The target is a STAS domain-containing protein from Bacteroidota.

Target sequence: MDFKIDTKSNYTLITPVEPLLNANLADQITDECQKLQESSAANFIIDLQACKDADTACFPKLLDLYEHAYTSGQSLVFIHVQDNVMQKMKQEQLHLTLNIAPTLIEAVDIVNMEILERDLFNEE

Starting minibinder sequence: SLSFEEFIEILEEIREKLIEIKKIFEELGEPKLAAKAERLIEIVERHIEFLRRAIREGLEEELYYRAARIVGKYIDLLEQFEKLVRKLQ

This is the structural model for those sequences.
């Protein structure tokens, strides 16, 4: 399955084009992030603008993806989450764990802040 | 729990302290550290505006946990910069 992938200097923007956020799509996003992690220390922004609905069976997979990025010292931020997907996420309390930002600009600021935090922490 | 107005006050104080820290790094001949402080100053200014926008749009309850997490990260970052200043003086 093809994604739109846009690699910048300090993050990779991954834009799925599927209208349903389901377990298969979550697996494919995970596989893409894993491939990119092997080639570089990548930070990720996942743009869910095309996803009009979610099958909540995918939510444990999204949590696993986030936790793996967190423990690997990498930032992962979700953007452009449509209202019905966001409501389903809130019902299962994903919004308390996942980094969710309304726009790319805010997500980039989160990524850059976390990169700077890791840089300063490692120089001690 | 703190309000978004209180979060903004904390971030504004952190911004002012980072400006002072940037000047100290410049005086100590540490341009790379001054540049790191400057980058954080730019980011915190945008996070302050993000919180102000959240207040205007009535999104405080929806965004509370993310705002608190962001403010906590800035407190930790300021502490790291303060440690570096003490180490270099």

Nothing here is measured in an experiment: all structures and effects on binding are computational predictions.

## Mutant 1: position 69

Suppose the binder's arginine 69 is changed to valine. Is binding predicted to drop? No, it is predicted to stay level, so the starting design remains the incumbent, the best design so far.

Arg69, on the binder's third helix, hydrogen-bonds to the target's Asn99 and Leu96 backbone. Valine's side chain can form neither bond and finds no lasting partner. Those bonds apparently add little net benefit here.

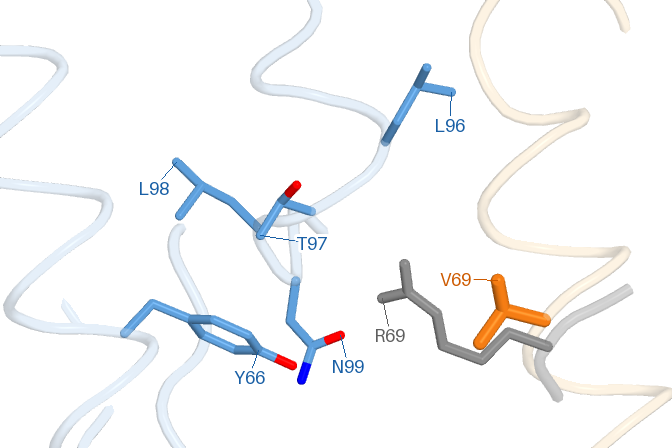
Arginine 69 to valine, with the old side chain in gray, the new one in orange and target residues including Leu96 and Asn99 in blue. In every panel, a dashed line is a polar contact in that particular model; the discussion ignores those that don't recur across predictions.

## Mutant 2: position 66

Does arginine 66 to aspartate make the binder less effective? No, it is predicted to bind about equally well, and the incumbent stays.

On helix 3, Arg66 touches the target's Ala101 and Pro102, hydrogen-bonds to its Ile100 backbone and forms a salt bridge with its Glu106. Aspartate only grazes target His95 and Ile100. Other binder residues may compensate: Arg53 pairs with Glu106, and Arg69 bonds to the His95 backbone.

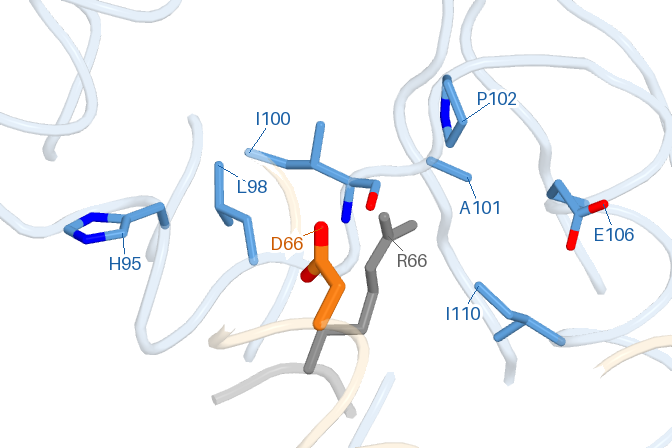
Arginine 66 to aspartate, with target His95, Ile100, Ala101, Pro102 and Glu106.

## Mutant 3: position 73

Does lysine 73 to arginine weaken or strengthen the binder's grip? Neither: the modelled grip is essentially unchanged, and lysine is retained.

From helix 3, either side chain lies against the target's Met113 and Glu114 and forms salt bridges with its Glu114 and Glu117. The two long, positive residues seem interchangeable here.

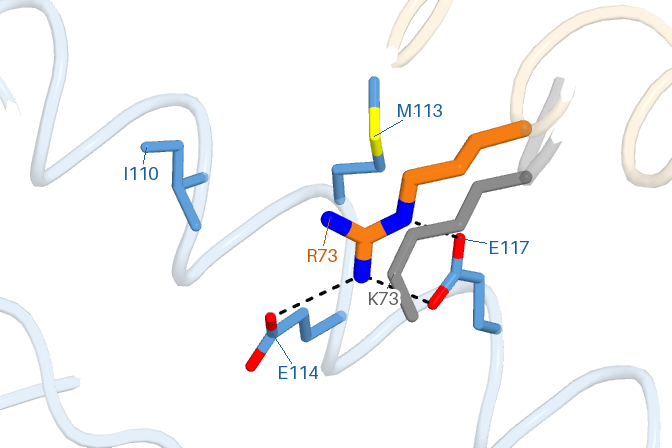
Lysine 73 to arginine, beside target Met113, Glu114 and Glu117.

## Mutant 4: position 43

Should isoleucine 43 to arginine be carried forward? No, it is predicted to undermine binding severely.

Ile43, on helix 2, rests against the target's Asp109 and Asn112. An arginine near an aspartate might look attractive, but this mutant cannot be placed reliably on the target. A compact hydrophobic side chain may fit where a long, charged one does not.

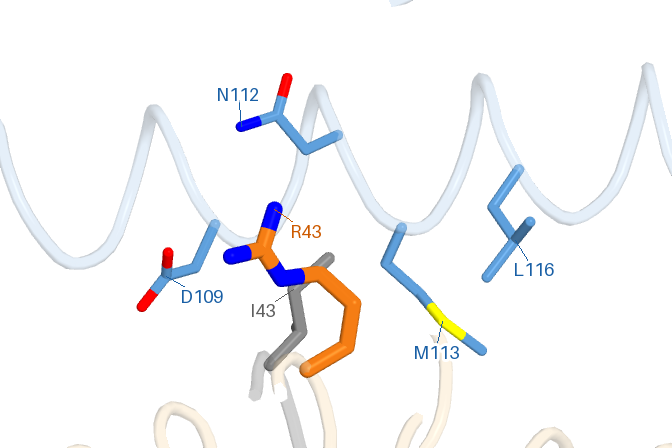
Arginine in place of isoleucine 43, with target Asp109, Asn112 and Met113.

## Mutant 5: position 43

Does isoleucine 43 to lysine weaken binding? Yes, predicted binding falls sharply, and isoleucine stays.

Again no dependable arrangement emerges, so what replaces the contacts with target Asp109 and Asn112 is unknown. Lysine is slimmer than arginine, which suggests that the trouble goes beyond arginine's broad tip.

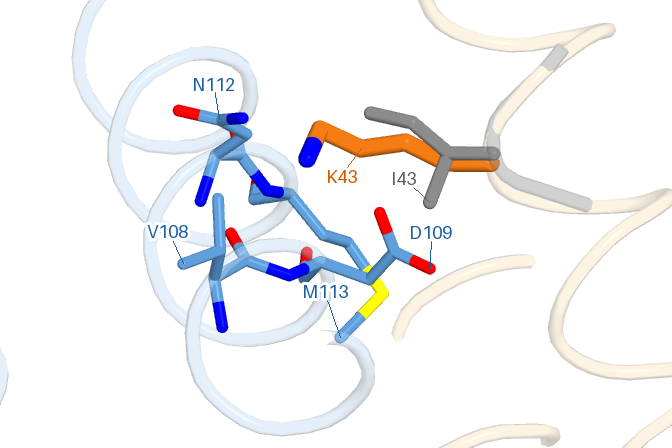
Isoleucine 43 to lysine, laid onto the earlier design's pose, near target Asp109, Asn112 and Met113.

## Mutant 6: position 76

Which way does binding move with aspartate 76 to arginine? Steeply upward in the prediction, and this mutant becomes the incumbent.

Asp76, on helix 3, has no stable contact with the target, whereas arginine reaches its Glu117 to form a salt bridge. Exchanging a negative charge for a positive one plausibly suits this acidic target helix. Nearby, binder Leu77 gains contact with target Leu116, and binder Gln80 with target Leu120.

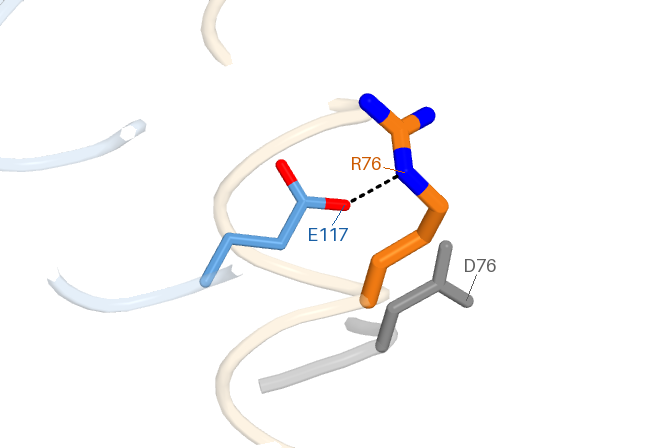
Aspartate 76 to arginine, with target Glu117.

## Mutant 7: position 40

Assume leucine 40 to isoleucine is introduced. Is binding predicted to drop? Yes, by a large margin, so leucine is kept.

Leu40, on helix 2, leans on the target's Leu116. The mutant has no trustworthy placement from which to read contacts. Isoleucine is similarly hydrophobic but branches closer to the backbone, so shape may be what matters.

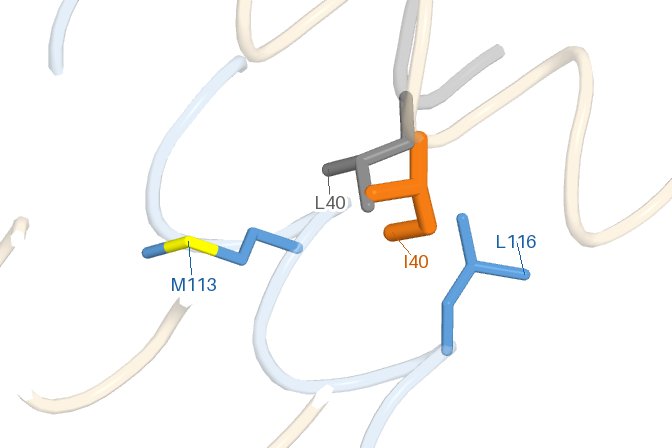
Leucine 40 to isoleucine, beside target Met113 and Leu116.

## Mutant 8: position 77

Does leucine 77 to phenylalanine render the binder less effective? Yes, it is expected to bind less well, and the incumbent holds.

Leu77, on helix 3, sits among the target's Met113, Leu116 and Glu117. Phenylalanine keeps these neighbours and adds target Leu120, but contacts shift elsewhere: binder Ile43, for example, trades target Met113 for Asn112. The larger ring may disturb how the helices sit together.

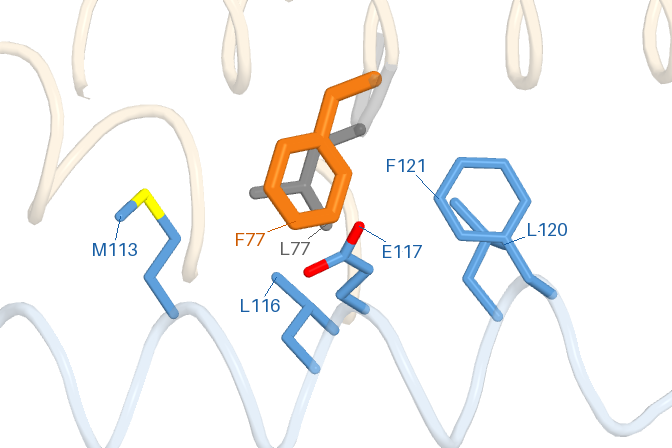
Leucine 77 to phenylalanine, among target Met113, Leu116, Glu117 and Leu120.

## Mutant 9: position 76

Would arginine 76 to glutamine loosen or tighten the grip? It loosens the computed grip, so arginine remains.

The salt bridge to target Glu117 gives way to a glancing contact, and binder Leu77 loses target Leu116. Shorter and uncharged, glutamine seems unable to engage the glutamate as fully.

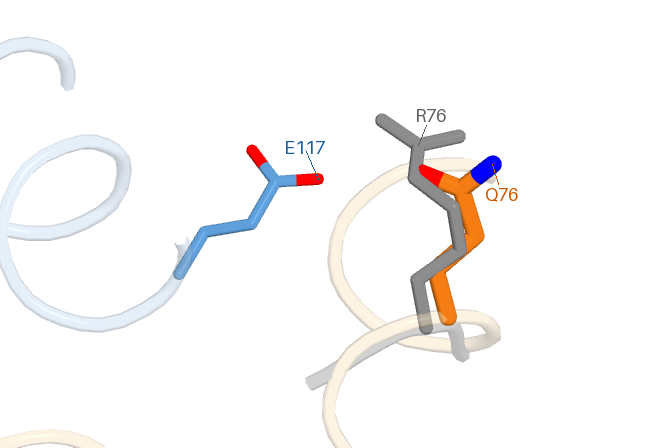
Arginine 76 to glutamine, with target Glu117.

## Mutant 10: position 81

Does phenylalanine 81 to tyrosine belong in the design? No, it is predicted to damage binding badly.

Either ring on helix 3 meets the target's Leu120. Among other shifts, binder His47 loses a hydrogen bond to target Glu106, and binder Leu77 parts from target Leu116. The added hydroxyl may be costly in a hydrophobic spot, though the contacts do not clearly explain so large a loss.

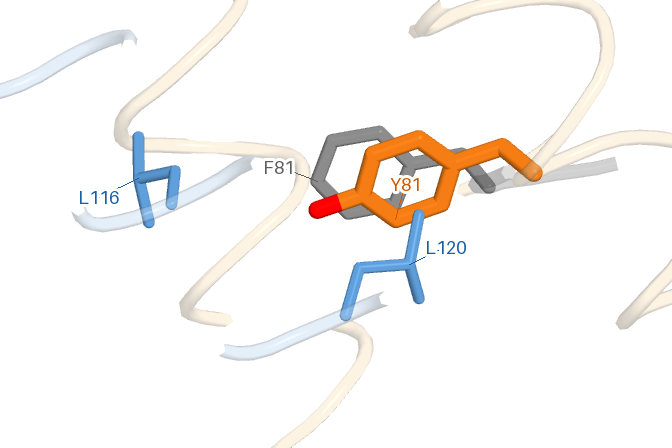
Phenylalanine 81 to tyrosine, beside target Leu116 and Leu120.

## Mutant 11: position 46

Does arginine 46 to lysine weaken binding? Yes, modelled binding is far weaker, and the mutation is dropped.

Arg46, on helix 2, forms a salt bridge with the target's Asp109. Lysine keeps the charge, yet the mutant settles into no convincing position. Arginine's reach and its ability to donate paired hydrogen bonds may both be needed.

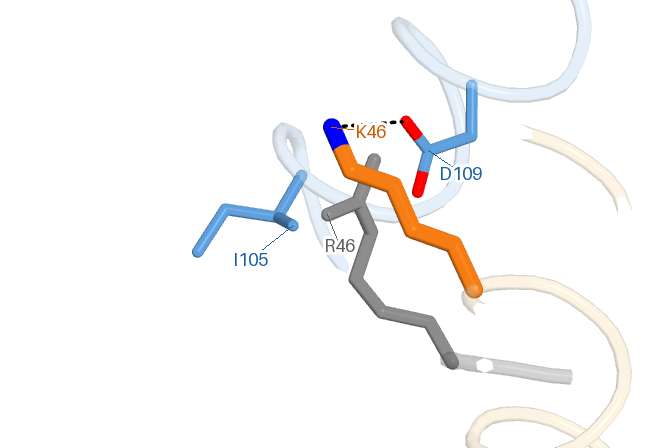
Arginine 46 to lysine, with target Ile105 and Asp109.

## Mutant 12: position 62

In which direction does glutamate 62 to phenylalanine move binding? Far downward, by prediction, leaving the incumbent in place.

Glu62, on helix 3, just brushes the target's Lys90, while phenylalanine lies against both that residue and target Met86. However, binder Tyr65 loses its contact with target His95 and its bond to the target's Leu96 backbone, and binder Arg69 loses a bond to the target's Leu98 backbone. The ring may gain its foothold at its neighbours' expense.

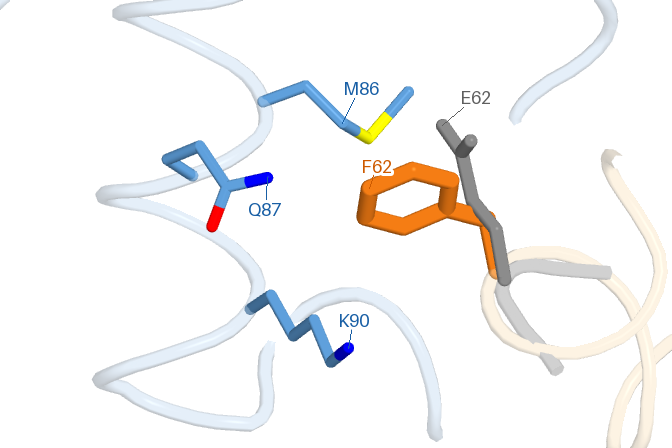
Glutamate 62 to phenylalanine, with the old binder laid onto the new pose, near target Met86, Gln87 and Lys90.

## Mutant 13: position 43

Suppose isoleucine 43 is changed to tyrosine. Is binding predicted to fall? Yes, heavily, so the mutation is set aside.

In the incumbent, Ile43 touches the target's Asp109 and Met113. Tyrosine keeps Met113 but exchanges Asp109 for target Asn112, and the binder's His47 and Tyr65 lose hydrogen bonds to the target. Taken with arginine and lysine, this suggests little room for larger, more polar side chains.

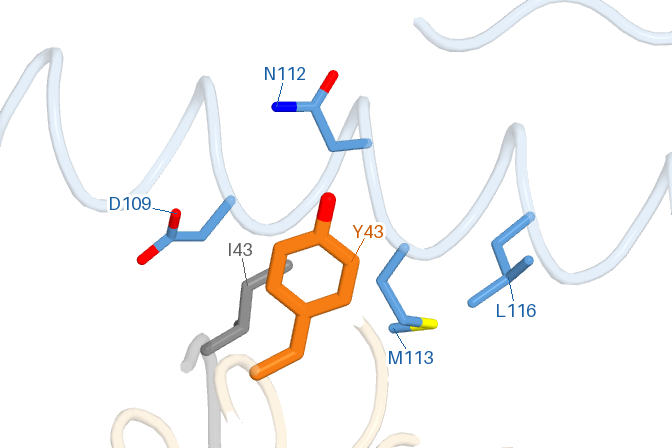
Isoleucine 43 to tyrosine, with target Asp109, Asn112 and Met113.

## Mutant 14: position 74

Does tyrosine 74 to alanine make the binder less effective? No, it is predicted to bind far more effectively and becomes the incumbent, with Arg76 retained.

Tyr74, on helix 3, presses on the target's Met113, which alanine hardly reaches. Binder Ile70 now meets that methionine, although binder Leu40 loses target Leu116 and binder His47 loses its bond to target Glu106. One reading is that the ring crowds Met113, and removing it allows a better fit.

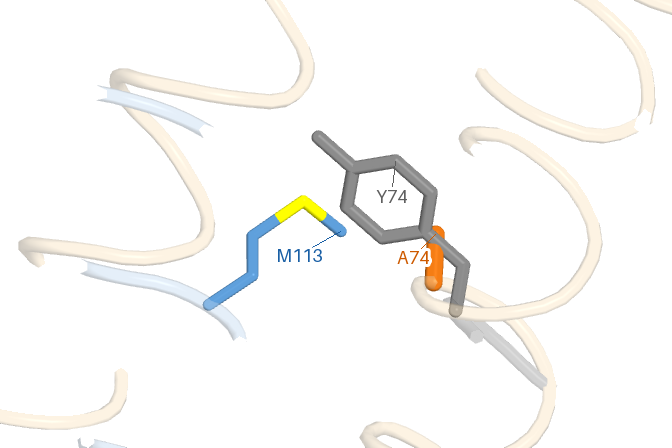
Tyrosine 74 to alanine, beside target Met113.

## Mutant 15: position 46

Does arginine 46 to glutamate weaken or strengthen the hold on the target? It greatly weakens the predicted hold, and arginine is kept.

The mutation removes the salt-bridge partner of target Asp109 and supplies a like charge instead. Repulsion is plausible, although the complex is too uncertain to show it. Since lysine also fares badly, charge is probably only part of the requirement.

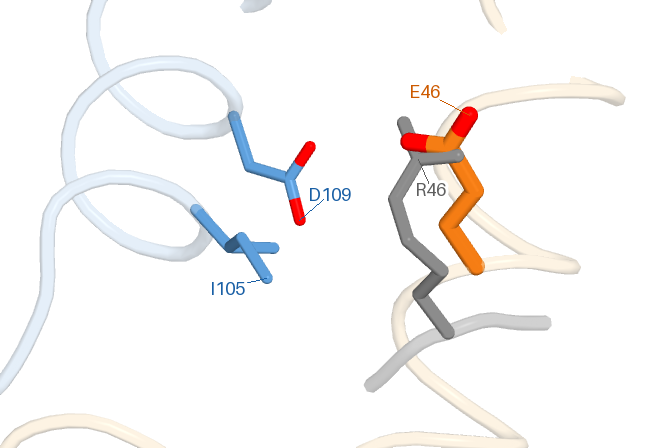
Arginine 46 to glutamate, with target Ile105 and Asp109.

## Mutant 16: position 76

Should arginine 76 to tryptophan be adopted? It is optional: computed binding seems unaffected, and the incumbent keeps arginine.

Tryptophan gives up the salt bridge but lays its ring against the target's Glu117 and Phe121. Meanwhile, binder Lys83 releases target Glu124, whose backbone bonds to binder Lys87. Broad surface contact can apparently substitute for charge pairing here, while aspartate and glutamine offer neither.

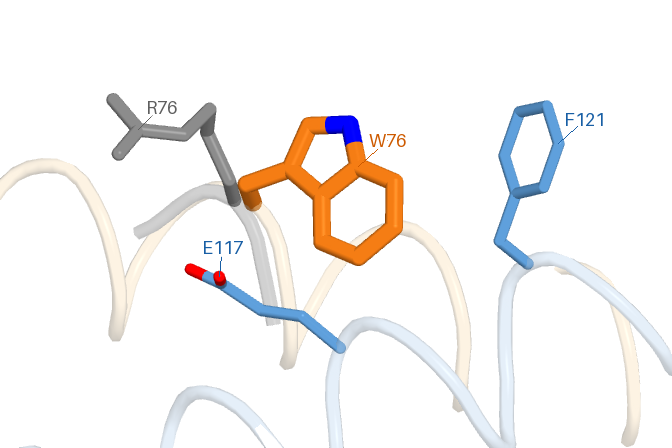
Arginine 76 to tryptophan, with target Glu117 and Phe121.

## Mutant 17: position 66

Does arginine 66 to tyrosine weaken binding? No, it greatly strengthens predicted binding, and this mutant takes over as the incumbent.

By this stage, binder Arg66 rests only on the target's Pro102. Tyrosine spreads across Ala101 and Pro102 in a target loop and Glu106 and Ile110 in the adjoining helix. The binder's Phe50 and Leu63 also close in on Pro102.

An aromatic ring seems to fill this partly hydrophobic corner better than arginine or aspartate. The gain comes despite losses elsewhere, including the salt bridge between binder Arg76 and target Glu117.

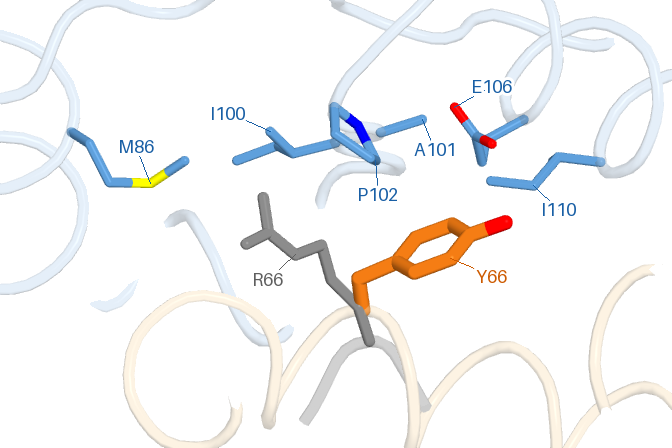
Arginine 66 to tyrosine, among target Ala101, Pro102, Glu106 and Ile110.

## Mutant 18: position 40

Where does binding go with leucine 40 to tyrosine? Downward in the prediction, so leucine stays.

Leu40 now sits against the target's Met113. Tyrosine only skims that residue and target Leu116, and binder Lys73 no longer lies closely along target Glu114. As with isoleucine, the site seems to prefer leucine's particular shape.

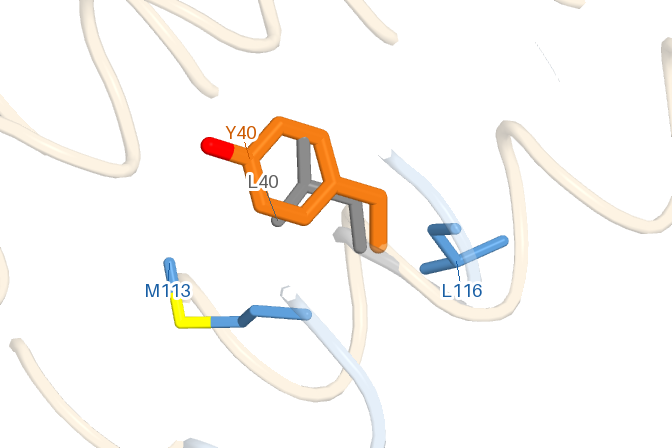
Leucine 40 to tyrosine, beside target Met113 and Leu116.

## Mutant 19: position 33

Assume leucine 33 to tyrosine is introduced. Is binding predicted to drop? No, it is predicted to stay about level, and the incumbent stands.

Leu33, on helix 2, makes only faint contact with the target's Leu120. Tyrosine touches and hydrogen-bonds to target Glu123, but binder Leu84 loses contact with that same residue. The gain and loss may cancel.

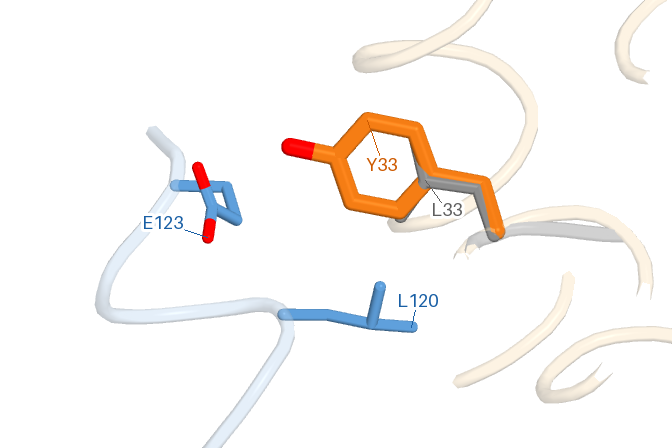
Leucine 33 to tyrosine, with target Leu120 and Glu123.

## What the target wants from a binder

The best design overall is mutant 17, predicted to bind far better than the start. It combines aspartate 76 to arginine, tyrosine 74 to alanine and arginine 66 to tyrosine.

Final sequence: SLSFEEFIEILEEIREKLIEIKKIFEELGEPKLAAKAERLIEIVERHIEFLRRAIREGLEEELYYYAARIVGKAIRLLEQFEKLVRKLQ

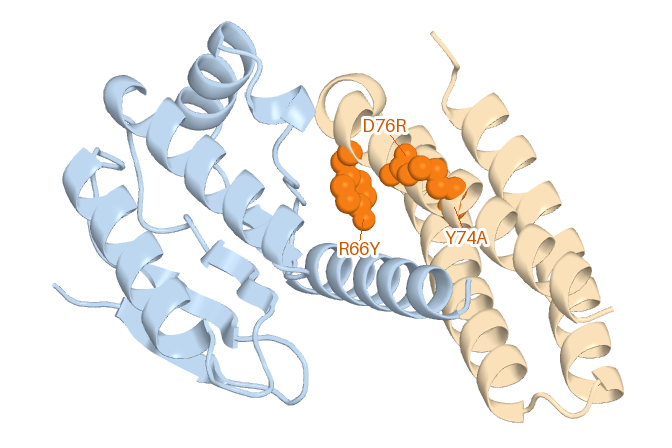
The whole final complex, with the target in pale blue, the binder in pale orange and side chains that differ from the start as orange spheres.

On the binder's helix 2, the predictions favor leucine at 40 and compact isoleucine at 43 against target Met113, with arginine at 46 to pair with target Asp109.

On helix 3, they favor tyrosine at 66 beside target Pro102, a small residue at 74 near target Met113, leucine at 77 against target Leu116 and phenylalanine at 81 against target Leu120. Binder position 73 accepts lysine or arginine opposite the target's glutamates. Position 76 does best with arginine or tryptophan, both long enough to reach target Glu117, although the final model lacks that salt bridge.

The predictions argue against extra bulk at binder positions 40, 43 and 77, tyrosine at 74 or 81, phenylalanine at 62, and aspartate or glutamine at 76. They also warn against reversing the charge at 46 and against trusting chemical resemblance, since isoleucine at 40 and lysine at 46 both carry large predicted penalties.